Side-chain substitutions in a minibinder against an SMI1/KNR4 family protein

The target is an SMI1/KNR4 family protein, or possibly one domain of it. The site is a largely helical surface of aromatic and charged side chains, bordered by an acidic loop and the C-terminal end of the chain shown.

Target sequence: MSIKEFLDNYKNSFDKRSKAFIEECISYGMTEKEAKRYAKQKIFPGSIVDKIPTLDTSIYQTVTPQLKDRFLYAGSWKEIGETFLSIDAMIKLANKPKFKKWVKSMRENWEDSAPWIYLDKQLSVISVMSEDEGDYTLAVWNNPVEPEIWRYSGQSEQKFKDLLGWLNWLNGN

Starting binder, 66 residues: MKIEVSNKKTGIKPSFERAPDDPDILIFTYILPDGKELTLIKKPPFNDREASDFAKVIAEEIEKRL

The two are predicted to dock like this:
């Protein structure tokens, strides 16, 4: 299955995913208006990308086929709980003091995390779930064919072989 | 088995796990700032990412009602 096919499935599943989420929020006692905030999806036009910024923003990695297709599909993709970053947003985030503090904290306090193992030039931040919570997804440039994808949410770390693996997980597999 | 959910916006610490006898049953635990626990047991059609997002949203709602 291609990157485009996964992203088409994720895009087309949004109405079902958001309806189920909204229904559970309402069953807890939220108002429909409050719950519907999660029914918003915005996908921005894609483009051809040749290079991917790393956390060392003077250094770029050569785009790999799966990442090229991701950016061709969408420049960025915003939903509540997940933002696939644009190239510009990746650079901006890598330079933010709060994000740099998160990277430093991971290097100091989380043995075997990606920031602990790899240099800034070997990491890219590709998605944000929450800046306030410190929930980020990184591309780890440890493989010339496709980078691994490591997802950080709270005290949780999830590793995916490549972008397709991460997208498959997002689709519920 | 137990997944801790990041939530720095509130003083509430959410987590969830799937019931050992039925993986479709999600058991959410919310540790309040005073140390009390709230438990929410539901059977939604959620994967783990959706369960985490739901846990965060409900933690914010719990805080509003304290």
């Amino acid at each position: 299955m291609s990157i485009k096919e996964f992203l088409d499935n994720y895009k087309n599943s949004f109405d079902k995913r958001s309806k189920a989420f909204i229904e559970e929020c309402i069953s807890y006692g939220m108002t429909e208006k409050e719950a519907k905030r999660y029914a918003k999806q915005k996908i921005f036009p894609g483009s051809i990308v040749d290079k991917i910024p790393t956390l060392d923003t003077s250094i770029y990695q050569t785009v790999t086929p799966q990442l090229k297709d991701r950016f061709l599909y969408a420049g960025s993709w915003k939903e509540i709980g997940e933002t696939f970053l644009s190239i510009d947003a990746m650079i901006k985030l890598a330079n933010k003091p709060k994000f740099k503090k998160w990277v430093k904290s991971m290097r100091e306090n989380w043995e075997d995390s990606a920031p602990w193992i790899y240099l800034d030039k070997q990491l890219s931040v590709i998605s944000v779930m929450s800046e306030d919570e410190g929930d980020y997804t990184l591309a780890v440039w440890n493989n010339p064919v496709e980078p691994e994808i490591w997802r950080y949410s709270g005290q949780s770390e999830q590793k995916f072989k490549d972008l397709l693996g991460w997208l498959n997980w997002l689709n519920g597999n | 088995m137990k997944i801790e959910v990041s939530n720095k916006k509130t003083g509430i610490k959410p987590s969830f796990e799937r019931a050992p006898d039925d993986p479709d049953i999600l058991i959410f635990t919310y540790i309040l700032p005073d140390g009390k626990e709230l438990t929410l047991i539901k059977k939604p059609p959620f994967n783990d990412r959706e369960a985490s997002d739901f846990a965060k949203v409900i933690a914010e709602e719990i805080e509003k009602r304290l």

Nothing here is measured: the structures and binding outcomes are all computed predictions. Each candidate carries one substitution and is compared with the parent, meaning the best design so far.

The first candidate is R49A, near the start of the binder's helix. R49 hydrogen-bonds to target Y10 and lies against W169 and L170, close to the like charge of target R17. With R49A, the binder likely ranks below the parent, and the substitution is dropped. No reliable bound arrangement emerges, which suggests that in this parent the arginine helps seat the helix.

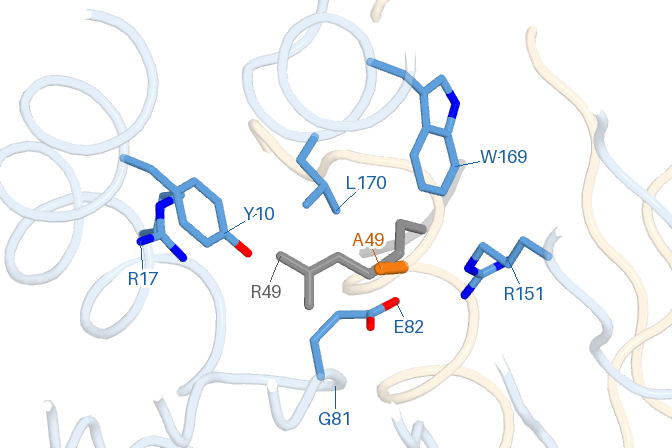
R49A near target Y10, R17, W169 and L170, with the old side chain in gray, the new one in orange and target residues in blue. Here and below, any dashes link polar atoms that lie close in one sampled model; a bond that most other predictions lack is treated as absent in the text.

S6K changes a binder loop serine that hydrogen-bonds to target E133 and D135. The binder bearing S6K is predicted to engage the target far less tightly than the parent does. Its placement is uncertain. Lysine would complement the acidic loop in charge, but it probably cannot reproduce the short-range hydrogen bonding of a small serine.

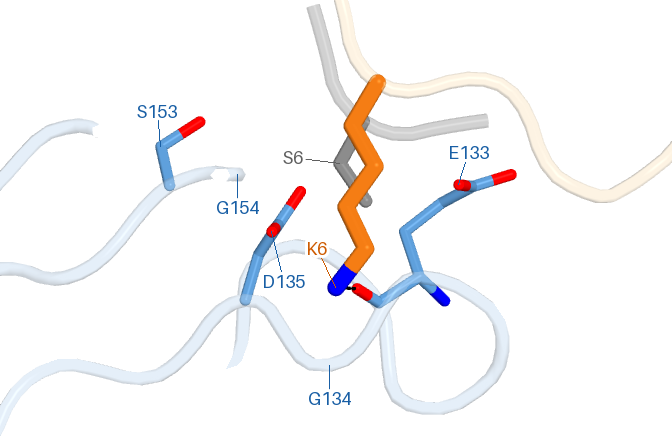
S6K beside target E133, G134 and D135.

K42R sits on the binder's third strand, where the lysine forms a salt bridge with target E24 and a hydrogen bond with S27. The computed outcome for engagement is an improvement, so this candidate becomes the parent. Arginine keeps the same partners, and the contacts alone don't explain the gain. Its broader guanidinium group may meet them with better geometry.

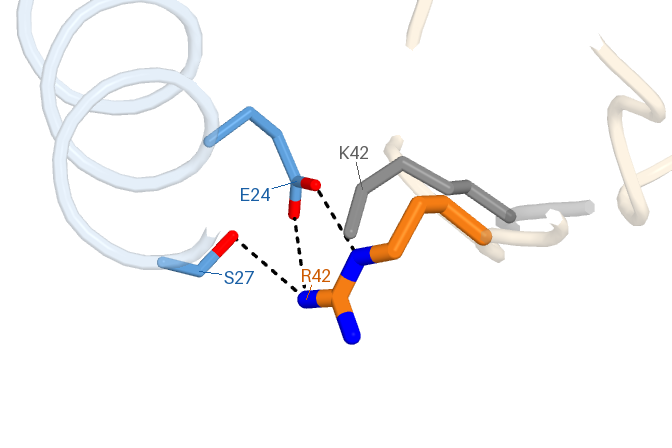
K42R with target E24 and S27.

L40F, on the same strand, replaces a leucine that only grazes target Y28. In this variant, the modelled bond with the target is weaker than in the parent. The new ring does rest on Y28, as does binder F54, but binder D53 loses contact with target F21, and binder E61 with Y28. The added bulk seems to win local packing at the expense of the helix's fit.

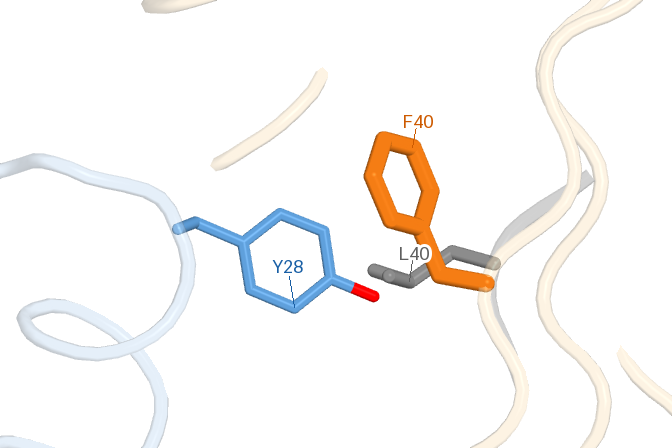
L40F next to target Y28.

I62N changes a helix isoleucine that also makes only glancing contact with target Y28. Compared with the parent, it is predicted to reduce affinity sharply. The variant has no dependable docked position. So slight a contact hardly explains this, and the isoleucine may matter more for the binder's own hydrophobic packing.

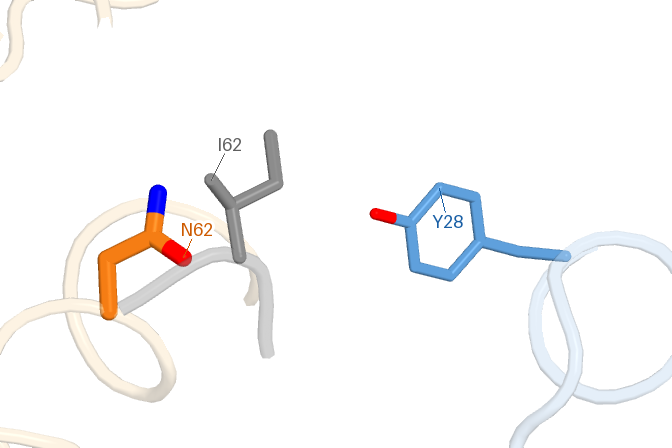
I62N near target Y28, with the variant laid onto the earlier design's pose.

R42E reverses the charge of the binder residue that pairs with target E24 and hydrogen-bonds to S27. With R42E, the binder's predicted hold loosens greatly, and no convincing complex forms in the model. Repulsion from E24 is the likely cause, since both lysine and arginine make a salt bridge here.

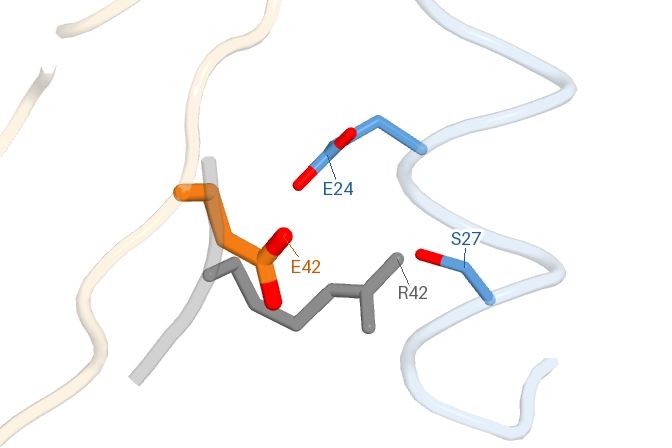
R42E with target E24 and S27.

D53L replaces a helix aspartate that lies against target F21. With leucine there, the binder likely ranks below the parent. L53 touches both F21 and I80 on the target, and binder I62 settles onto Y28. However, binder V57 leaves F21, and binder K9 loses its backbone hydrogen bond to target E133. A greasier side chain looks suitable locally, but the shifts elsewhere may outweigh it.

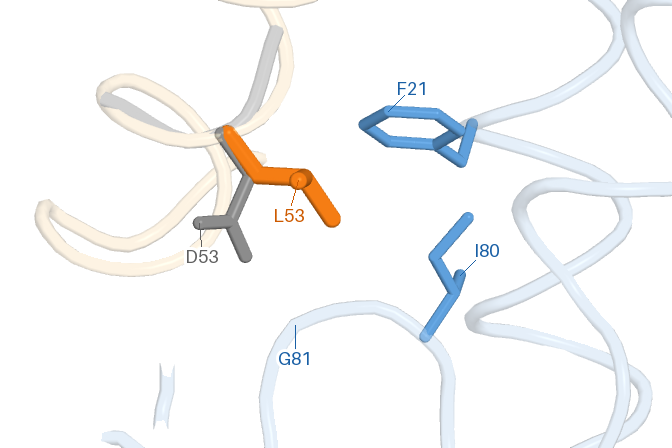
D53L beside target F21, I80 and G81.

E61H lies further along the helix, where the glutamate contacts target Y28 and M30 and sits near the like charge of E34. The binder bearing it is expected to engage the target much less tightly than the parent does. Histidine retains only M30. Binder R42 also loses target S27, binder D53 loses F21, and binder K64 loses its salt bridge to E34. Any relief of repulsion apparently fails to pay for the disturbed fit.

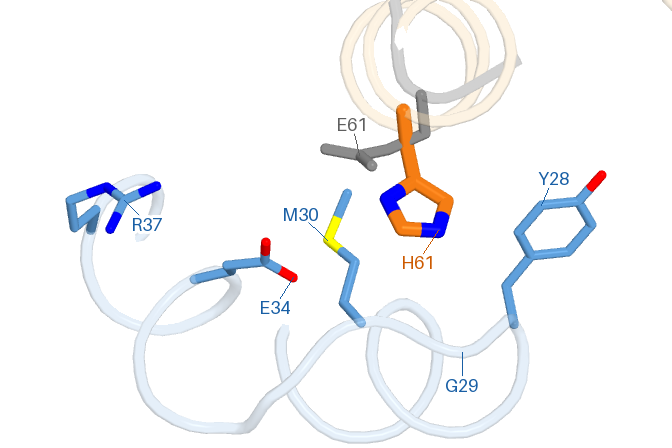
E61H among target Y28, M30, E34 and R37.

N7L alters a binder loop residue that makes a backbone hydrogen bond to target E133. The predicted outcome for engagement is a loss. Leucine merely leans on E133, the hydrogen bond from binder S6 to E133 disappears, and so does the salt bridge from binder K64 to target E34. Asparagine may favor the loop shape that presents the backbone, so even a backbone contact can depend on the side chain.

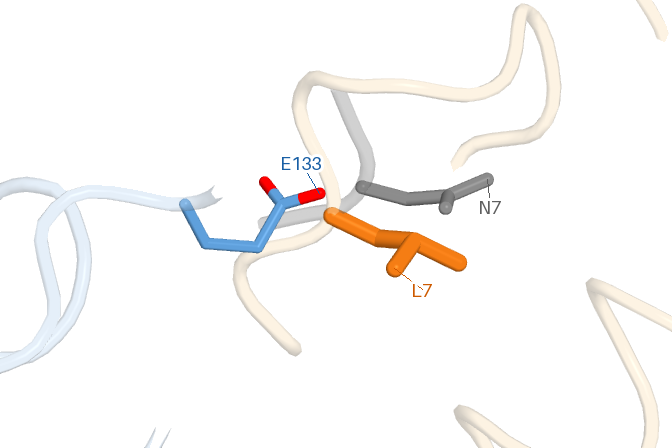
N7L next to target E133.

P44K replaces a proline that rests against target E24, in the loop leading to the binder's helix. In this variant, the computed bond with the target is far weaker than in the parent. No trustworthy pose shows the lysine pairing with E24. Proline's rigidity probably helps position this loop, including binder F46, which contacts the same target helix.

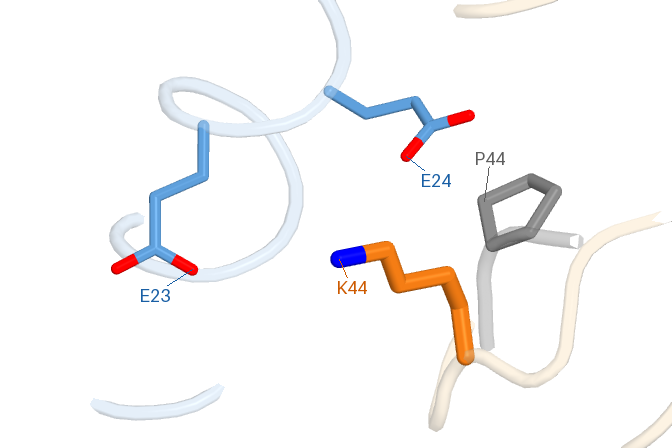
P44K beside target E23 and E24.

D48N sits at the start of the binder's helix, where the aspartate has no consistent target contact. Compared with the parent, it is predicted to enhance affinity greatly, making K42R/D48N the new parent. N48 packs against target W169 and hydrogen-bonds to the backbone of W169 and G172, while its own backbone bonds to that of L170 and G172. The likely reason is that an amide can donate hydrogen bonds to backbone carbonyls, which a carboxylate cannot.

Distant contacts shift too. Binder E4 gains a backbone hydrogen bond to target S156, and binder S6 moves its hydrogen bond from E133 to D135. Binder K9 and R42 give up their bonds to target E133 and S27, respectively.

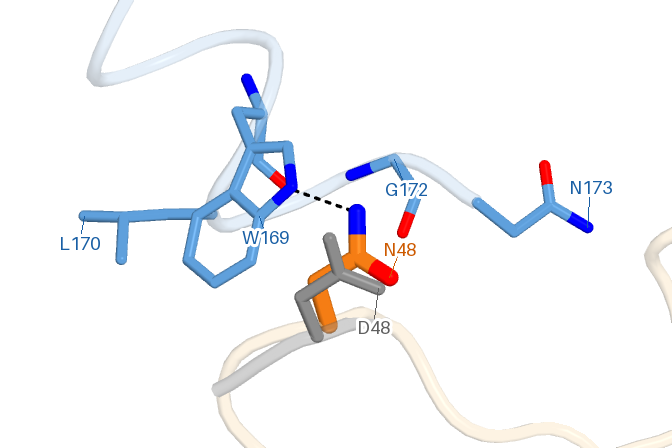
D48N with target W169, L170, G172 and N173, with the old binder laid onto the new pose.

F54V shrinks a mid-helix ring that nestles against target F21, E24 and C25. With valine, the modelled hold on the target loosens markedly, and the binder can't be placed with confidence. Valine is probably too short to cover this patch, and its branched shape is also less suited to a helix.

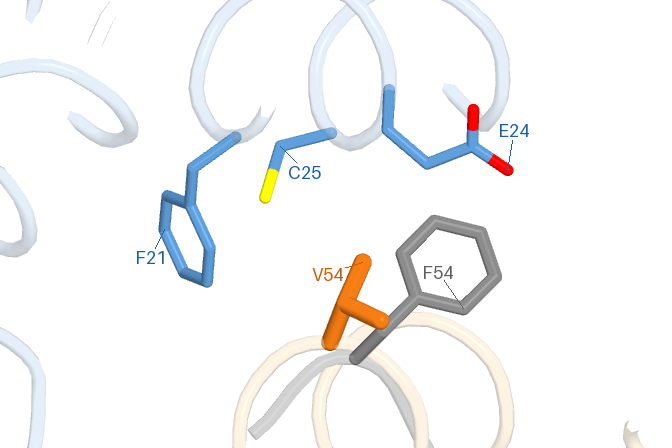
F54V against target F21, E24 and C25.

F54K swaps the same ring, with its contacts to target F21, E24 and C25, for a long, charged chain. This binder likely ranks far below the parent, again without a well-defined complex. Together with valine, the result suggests that the position needs a broad hydrophobic surface, for which a possible charge pair with E24 is no substitute.

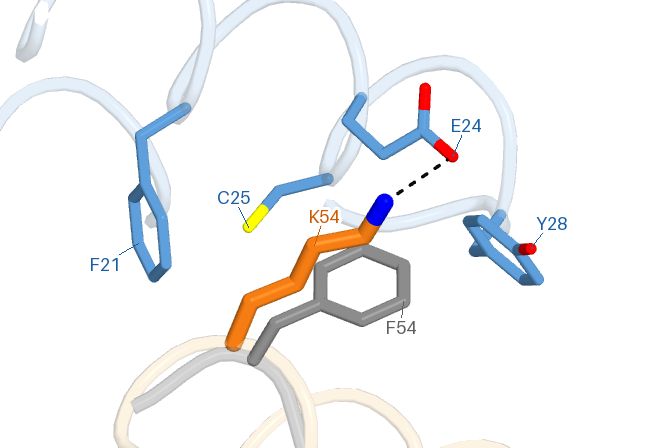
F54K with target F21, E24, C25 and Y28.

R49N changes an arginine that, in the current parent, hydrogen-bonds to target Y10 and the I80 backbone and forms a salt bridge with E79. It also touches target L170 and bonds to it backbone to backbone. The computed outcome is a large loss of engagement. Asparagine keeps the I80 and L170 contacts but loses Y10 and E79, while binder P45 gains contact with target A20, and binder E50 and D53 with I80. The shorter polar group may pay a price for shedding water without recovering arginine's interactions.

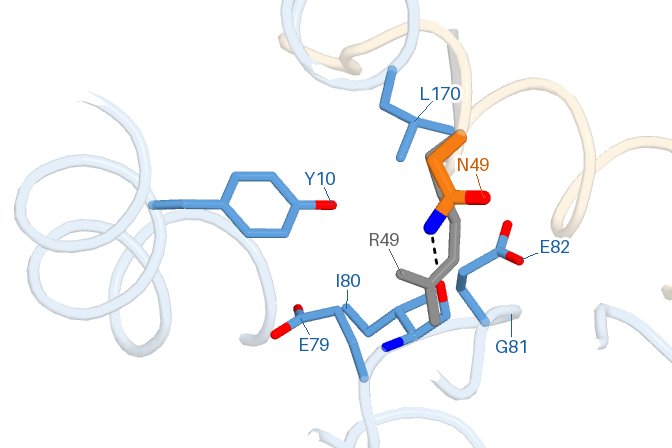
R49N among target Y10, E79, I80 and L170.

N48Y replaces the binder asparagine that lies against target W169 and bonds to the backbone of W169, L170 and G172. The binder bearing tyrosine is predicted to engage far less tightly than the parent does, and its bound position is unresolved. The ring is presumably too large for this spot and cannot mimic the amide's hydrogen bonds.

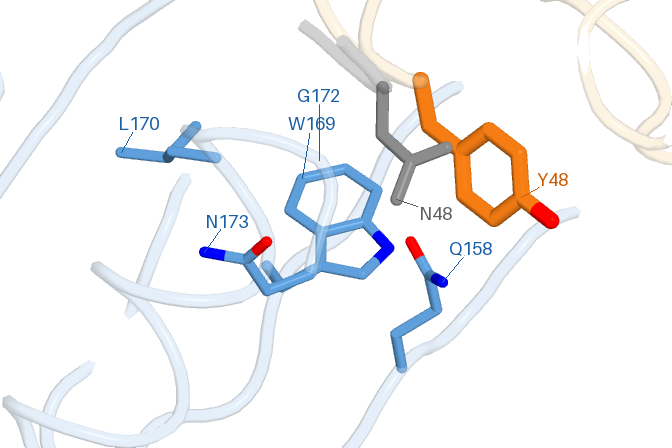
N48Y near target Q158, W169, L170 and G172.

R49A, now made on K42R/D48N, removes the arginine that contacts target Y10, E79, I80 and L170. In this variant, the predicted bond with the target is stronger than in the parent, and the substitution is kept. Alanine retains the packing and backbone bond with L170. Binder E4 and S6 gain backbone hydrogen bonds to target S153 and D135, respectively, and binder V5 reaches M129, although binder F54 loses target F21 and binder I58 loses Y28.

The same substitution ranks lower on the starting design, so context matters. Plausibly, once N48 anchors the helix, the arginine is dispensable, and a small, helix-friendly alanine fits without burying a polar group as asparagine would. The two backgrounds also differ by K42R, so that role for N48 is an inference.

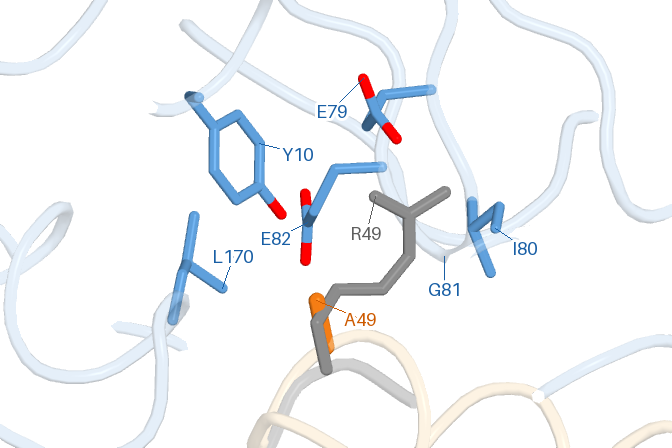
R49A among target Y10, E79, I80 and L170.

The best design overall is K42R/D48N/R49A. It is predicted to bind far better than the starting design, with a confidently modelled interface.

Final sequence: MKIEVSNKKTGIKPSFERAPDDPDILIFTYILPDGKELTLIRKPPFNNAEASDFAKVIAEEIEKRL

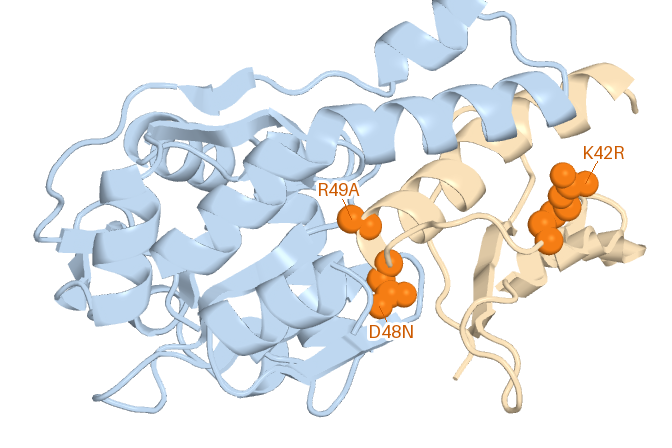
The whole final complex, with the target in pale blue, the binder in pale orange and the side chains of K42R/D48N/R49A as orange spheres.

The predictions favor a binder whose helix covers the target's aromatic surface and starts with a hydrogen-bonded anchor on the backbone around target W169 and L170. On the binder, that means a compact amide at 48, alanine at 49 once that anchor is present, and a large hydrophobic ring at 54. Position 42 wants a positive charge facing target E24, preferably arginine. In the loops, the predictions favor keeping the small, polar S6 and N7 and the rigid P44.

They disfavor an acid at binder position 42, lysine at 6, 44 or 54, valine at 54, an aromatic ring at 40 or 48, leucine at 7 or 53, and asparagine at 49 or 62. Glutamate at 61 is preferred to histidine despite the nearby target E34. Adding a local contact or removing an apparent charge conflict is not enough on this target, so each substitution is best judged across the whole interface and in the parent that will carry it.